Student: How does a nanobody grip a site that mixes oily leucines and valines with lysines, arginine and glutamates? The target is UniProt protein O67189.

Target sequence: METTIFQFQKTFFTKPPKERVFVLHGEEQYLIRTFLSKLKEKYGENYTVLWGDEISEEEFYTALSETSIFGGSKEKAVVIYNFGDFLKKLGRKKKEKERLIKVLRNVKSNYVFIVYDAKLQKQELSSEPLKSVASFGGIVVANRLSKERIKQLVLKKFKEKGINVENDALEYLLQLTGYNLMELKLEVEKLIDYASEKKILTLDEVKRVAFSVSENVNVFEFVDLLLLKDYEKALKVLDSLISFGIHPLQIMKILSSYALKLYTLKRLEEKGEDLNKAMESVGIKNNFLKMKFKSYLKANSKEDLKNLILSLQRIDAFSKLYFQDTVQLLRDFLTSRLEREVVKNTSHGG

Starting nanobody: QVQLQESGGGLVQPGGSLRLSCAASGFTFSSYDMSWVRQAPGEGREWVSSISYSGGSTYYADSVKGRFTIARDNVKNTLYLLMDSLKSDDTAVYYCAKEDYDWDFSGYFDHWGQGTQVTVSS

Folding the sequences together gives this model.
Amino acid sequence: METTIFQFQKTFFTKPPKERVFVLHGEEQYLIRTFLSKLKEKYGENYTVLWGDEISEEEFYTALSETSIFGGSKEKAVVIYNFGDFLKKLGRKKKEKERLIKVLRNVKSNYVFIVYDAKLQKQELSSEPLKSVASFGGIVVANRLSKERIKQLVLKKFKEKGINVENDALEYLLQLTGYNLMELKLEVEKLIDYASEKKILTLDEVKRVAFSVSENVNVFEFVDLLLLKDYEKALKVLDSLISFGIHPLQIMKILSSYALKLYTLKRLEEKGEDLNKAMESVGIKNNFLKMKFKSYLKANSKEDLKNLILSLQRIDAFSKLYFQDTVQLLRDFLTSRLEREVVKNTSHGG
Amino acid sequence: QVQLQESGGGLVQPGGSLRLSCAASGFTFSSYDMSWVRQAPGEGREWVSSISYSGGSTYYADSVKGRFTIARDNVKNTLYLLMDSLKSDDTAVYYCAKEDYDWDFSGYFDHWGQGTQVTVSS
């Protein structure tokens, strides 16, 4: 089965298909992330993440065939990151690859999602084990949304608030953000607040407001400071965002998206991919954002980014499963990171 | 207020055809993707077909692909489902659904019609 992630969501969350194994890949990683967020909400404690670069073969096969061990009737969602690294650990042994394909083909009770951090090339999709997965499971592509589709979403959001946007203002906003959905959300919400009384937006107003983002309220400023490891300033900006009424879930969504894109870019660099091309493959097309992501890549190792992703997943899980305060969990995370930096600098300066 | 009113259902023999219609009001119809979703007795809802806001893209569940055709008329604010080669498995209440999604693109049906019954029996 081959389908788009947009169609797949409609099928999976109403009447799931008979297939149990799915490959998620594509240029619009934001869509994959939102699908996985819904999946996590649906499965709760039955949502399991495996990191292909960290797990052993035995751990991997146990996670996939759990129902044979316990005979449980309750299905799980197993999400696999870094599957390419797992394949490298298996090596080129035909027998091990055949075993993997057999295990994947025989998944019965669980759903398995193999998540790629970029769009796969035709050659890669035609190679084992993905060729076999295409036959007994599904290939789900998250293609870039069309510019027309993104434009219609933005128009819809203004129209819902009764705001008329001049065409040149709208086109400027779309170009400024490079049609990036996460950034468009933030800029559109600011523009809606700005235009709440007059109900019209001109080009000059968009240029002023979209470039005049307050550092004290900007979620991207928080993400920037955190990714550049200025945890002290990041804590201050976090406090300002919360006092201004920014929802903690929005902060978590943006930070998680950036962390995953950065981790993906590290992996693509290891494969020898051109950085500019790699950035475009994960939806980073705006020159301003490209400059920012280059700085983030400089400041963070692959291990730093993996640990950040894991920490954000734990924060999200604890806030939902144990009803803990998302803001306090995020503050505790930042405080812990700041304390580690102090200890590190003191011991080196010693 | 968003309103969706389905019509065109009825009793048909296997192999027969029906055309469902959905009259939409209370929103800018041409700005939204639309879907047909069905529910057989004692079962959950099953997505059947979707059409993009412009009508330029159509999508079908495997169970109906090649037999059903979705269409829209953005001038009349009407959604259609042309059903050919009907089977007993197609017996269900068919709902017109307005698609919506937020910035996170979680994709959901935010408004539904009351449904129209389609019964396929010999």

Tutor: It must cover nonpolar surface without stranding charges. Initially, its CDR3 residues Tyr101, Trp103 and Phe105 lie around target Leu153, while nearby acids pair with target lysines. All structures and binding outcomes here are computed, not measured. Numbering runs sequentially along each chain, without an antibody scheme.

Student: What comes of Tyr53Asp with Ser57His in CDR2?

Tutor: The design is predicted to bind worse. Tyr53 originally rests against target Gln152, and Ser57 has no steady partner. The new binder cannot be placed reliably, so contacts do not explain the loss.

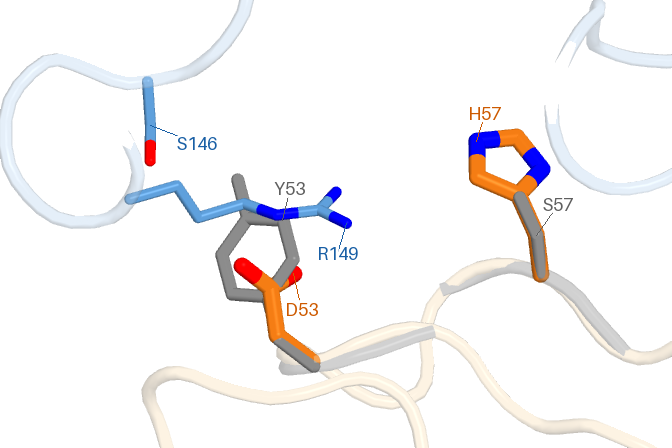
Tyr53Asp and Ser57His near target Ser146 and Arg149, with the old binder overlaid on the new pose, old side chains gray, new ones orange and target residues blue. Dashes in these pictures mark polar contacts in a single prediction; the discussion ignores those that don't recur across predictions.

Student: And Tyr101Phe with Ser106Thr in CDR3?

Tutor: Predicted binding is far better, making this the working design. Tyr101 lies against target Phe6 and Leu153; Phe101 meets target Arg149, Gln152, Leu153 and Lys156. Thr106 trades serine's packing against target Lys38 for a backbone hydrogen bond to Gln9. Shedding the ring's hydroxyl may ease burial, but neither swap is tested alone.

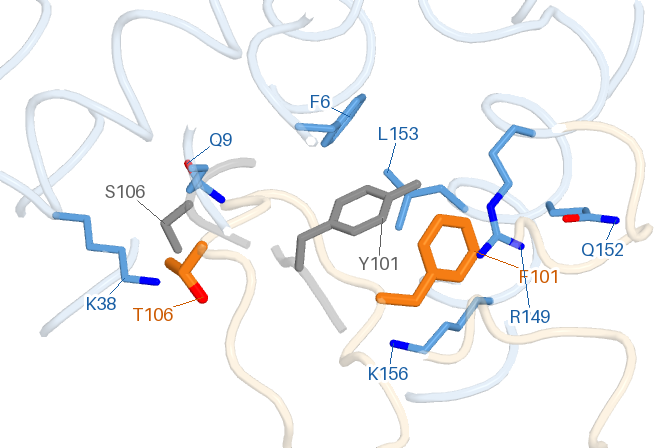
Tyr101Phe and Ser106Thr with target Phe6, Gln9, Lys38, Arg149 and Leu153.

Student: What about Phe101Gln?

Tutor: It is predicted to bind worse, so Phe101 stays. Glutamine hydrogen bonds to target Arg149 and keeps a backbone bond to Lys156, but the ring's packing disappears. A polar bond apparently cannot replace that nonpolar cover.

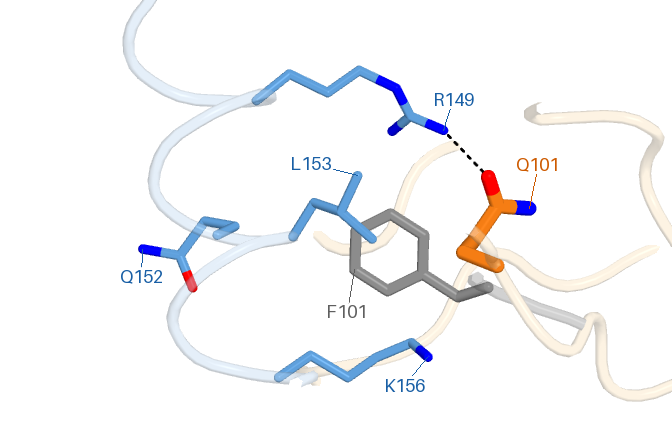
Phe101Gln with target Arg149, Gln152, Leu153 and Lys156.

Student: Suppose three acids lengthen: Asp33Glu, Asp100Glu and Asp104Glu.

Tutor: The prediction is essentially unchanged, and the working design stands. Binder position 33 keeps its salt bridge to target Arg149, and 100 still lacks a steady partner. Glu104 gains a bridge to target Lys185, while backbone bonds to target Gln7 and Gln9 vanish elsewhere, perhaps offsetting it.

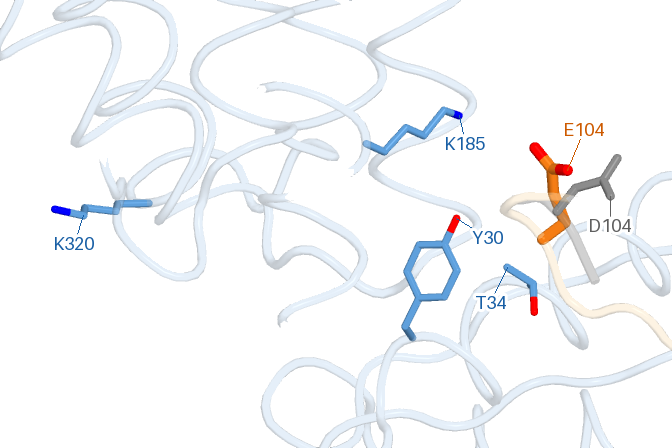
Asp104Glu with target Tyr30, Thr34, Lys185 and Lys320.

Student: How does Tyr53Asp fare alongside Gly107Ala?

Tutor: It is predicted to bind about the same and is set aside. Asp53 gives up tyrosine's packing against target Arg149 and Gln152, merely grazing Ser146. Where glycine only brushes target Gln9, Ala107 makes a backbone bond to it and nestles against target Phe6 and Lys10. The pose shifts, costing framework contacts.

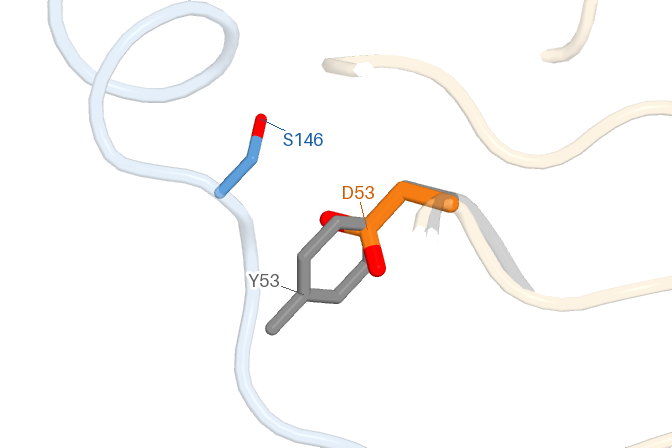
Tyr53Asp near target Ser146, with the old binder overlaid on the new pose.

Student: And Tyr53Asp and Gly107Ala together with Asp62Lys and Asp104Glu?

Tutor: This combination is predicted to bind better and becomes the working design. In a shifted pose, Asp53 hydrogen bonds to target Ser146, and Ala107 again meets target Phe6 and Lys10. Glu104 moves its backbone bond from target Thr34 to Lys38 and bridges to Lys185, despite the target's nearby Glu189. Framework Lys62 just brushes target Ser135. The swaps may cooperate; none earns sole credit.

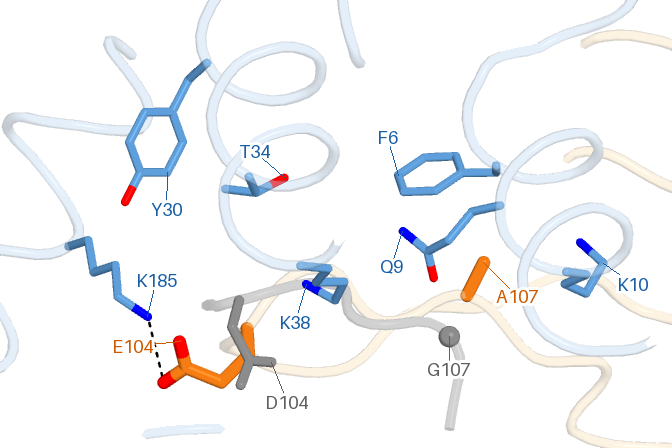
Asp104Glu and Gly107Ala with target Phe6, Gln9, Lys10, Lys38 and Lys185.

Student: What do Ser50Tyr, Ser57Glu and Asp100Glu do?

Tutor: Predicted binding is slightly worse, so they are dropped. Replacing unengaged serines, Tyr50 reaches target Thr4 and Asn143, and Glu57 pairs with target Lys119. However, Glu100 loses aspartate's bridges to target Arg149 and Lys156, and binder Phe105 leaves target Phe6. Those losses may outweigh the gains.

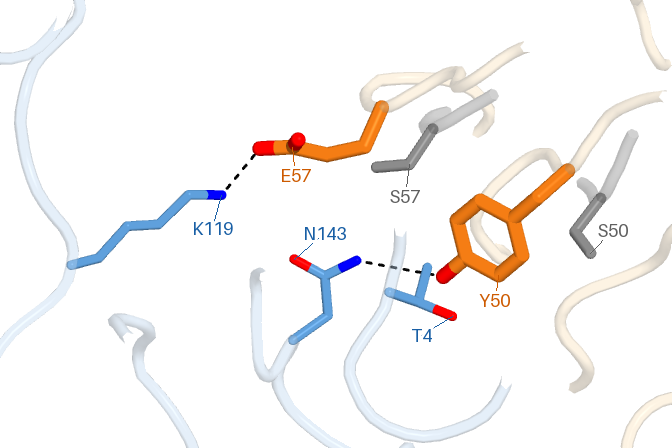
Ser50Tyr and Ser57Glu with target Thr4, Lys119 and Asn143.

Student: What if Lys62Asp alone restores the framework acid?

Tutor: There is little predicted difference, and Lys62 remains. A glancing contact with target Ser135 gives way to an acid near target Glu19. Charge here seems to matter little.

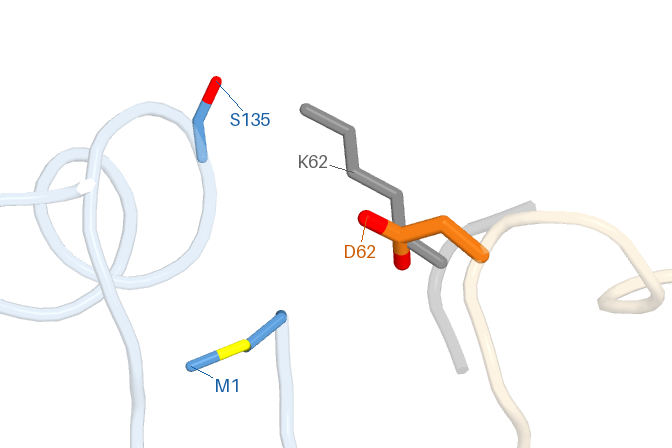
Lys62Asp with target Met1 and Ser135.

Student: How about Asp33Glu, Lys98Arg and Asp100Glu?

Tutor: That design is predicted to bind slightly better and takes over as the working design. Glu33 now grazes target Arg149, binder position 98 still has no steady partner, and Glu100 keeps the bridge to target Arg149 but loses Lys156. These contacts do not explain the gain.

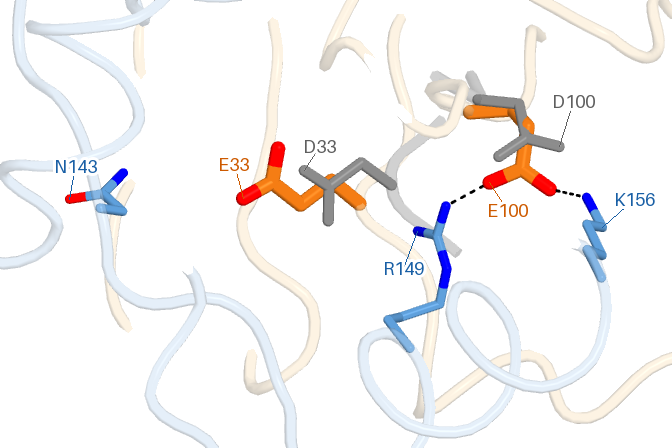
Asp100Glu and Asp33Glu with target Asn143, Arg149 and Lys156.

Student: And Glu100Gln, Asp102Leu and Phe109Thr?

Tutor: The result is predicted to bind far worse and is discarded. Neutral Gln100 forfeits the bridge to target Arg149. Leu102, like the aspartate, only skims target Leu153, and Thr109 replaces ring packing against target Lys10 with a hydrogen bond. Removing two acids beside a basic helix plausibly hurts, though the lost ring could too.

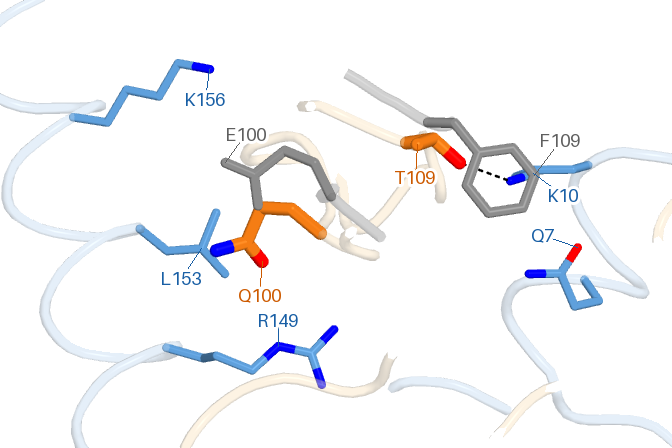
Glu100Gln and Phe109Thr with target Gln7, Lys10, Arg149, Leu153 and Lys156.

Student: What happens with Ser50Tyr, Ser57Glu and Glu100Asp?

Tutor: Binding is predicted to be slightly worse, so none stays. Tyr50 meets target Thr4, Glu57 pairs with target Lys119, and Asp100 bridges to target Lys156 as well as Arg149. Binder Tyr59 loses its hydrogen bond to target Asn143, a possible cost. Extra salt bridges may also barely repay the water they displace.

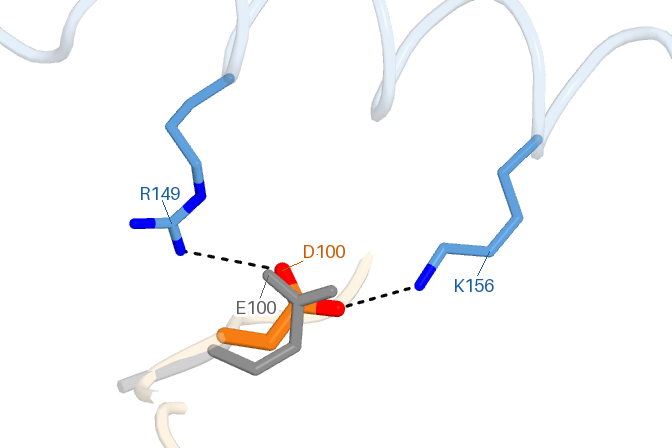
Glu100Asp with target Arg149 and Lys156.

Student: And Ser50Tyr with Ser52Thr and Ser57Asp?

Tutor: Predicted binding holds level, leaving the working design in place. Tyr50 exchanges serine's faint contact with target Gln7 for packing against Thr4, while binder Tyr59 loses target Thr3. Thr52 and Asp57, replacing unengaged serines, touch the target only lightly, around Asn143.

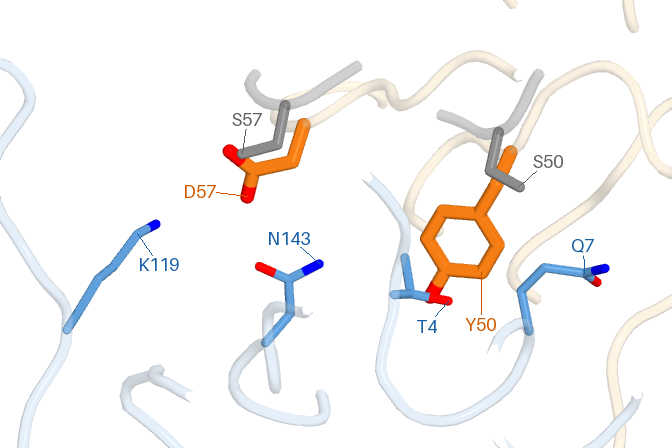
Ser50Tyr and Ser57Asp with target Thr4, Gln7, Lys119 and Asn143.

Student: What of Ser50Tyr, Ser57Glu and Lys62Asp?

Tutor: The design is predicted to bind much the same and is not adopted. Tyr50 and Glu57 again reach target Thr4 and Lys119. Asp62 trades lysine's hydrogen bond to the target Ser135 backbone for a place against Met1, near Glu19. Gains and losses may cancel.

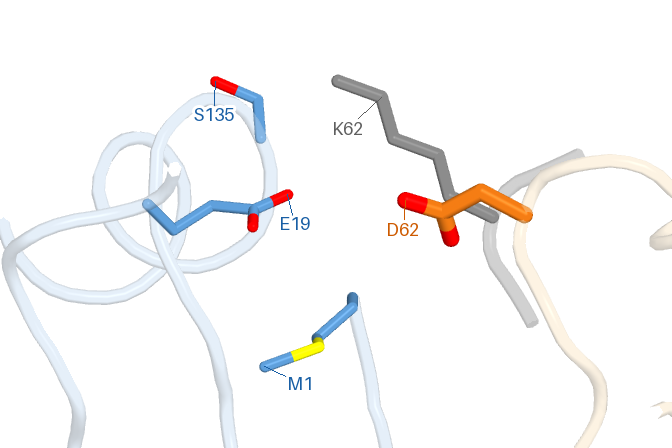
Lys62Asp with target Met1, Glu19 and Ser135.

Student: And Phe105Leu with Ala107Ser?

Tutor: This pair is predicted to bind worse. Phe105 spans target Phe6, Tyr30, Leu31, Thr34, Leu153 and Leu181, whereas leucine reaches only Tyr30 and Leu31. Ser107 hydrogen bonds to target Lys10 and the Phe6 backbone but loses alanine's packing against Lys10. An underfilled pocket is a likely cause, although the swaps are not separated.

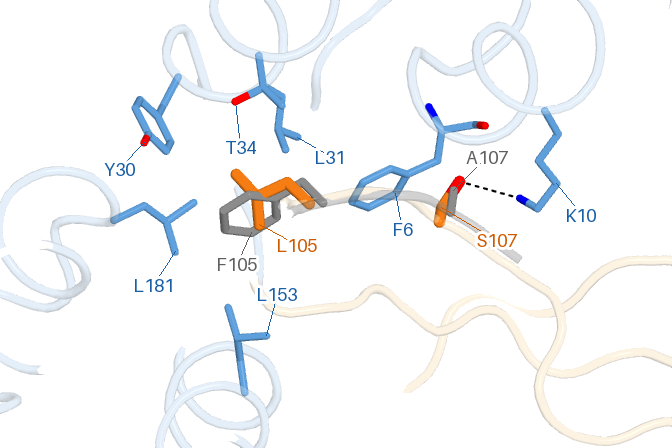
Phe105Leu and Ala107Ser with target Phe6, Lys10, Tyr30, Leu31, Leu153 and Leu181.

Student: Which design comes out best, and what does this target want?

Tutor: The best predicted binder carries Asp33Glu, Tyr53Asp, Asp62Lys, Lys98Arg, Asp100Glu, Tyr101Phe, Asp104Glu, Ser106Thr and Gly107Ala. It has a confidently modelled interface and is predicted to bind far better than the start.

Final sequence: QVQLQESGGGLVQPGGSLRLSCAASGFTFSSYEMSWVRQAPGEGREWVSSISDSGGSTYYAKSVKGRFTIARDNVKNTLYLLMDSLKSDDTAVYYCAREEFDWEFTAYFDHWGQGTQVTVSS

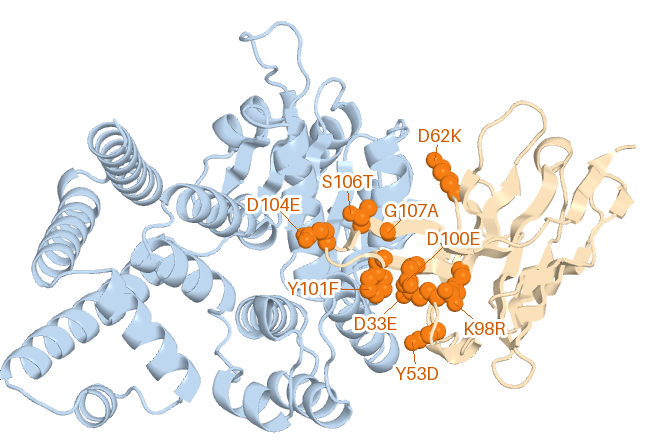
The final complex, with the target pale blue, the binder pale orange and side chains differing from the start as orange spheres.

Tutor: The predictions favor large nonpolar rings in CDR3: Phe101, Phe105 and the never-varied Trp103, gathered around target Leu153. Beside them, acids at binder positions 99, 100 and 104 meet target Lys10, Arg149 and Lys185, while binder Ala107 and Phe109 cover target Lys10 and binder Thr106 hydrogen bonds to target Lys38. In CDR2, Tyr59 lies along the target's N-terminal strand.

They disfavor glutamine at binder position 101, and combinations that shrink Phe105 or remove CDR3 acids along with Phe109. Adding tyrosine at binder position 50 with an acid at 57 brings new contacts but no predicted benefit.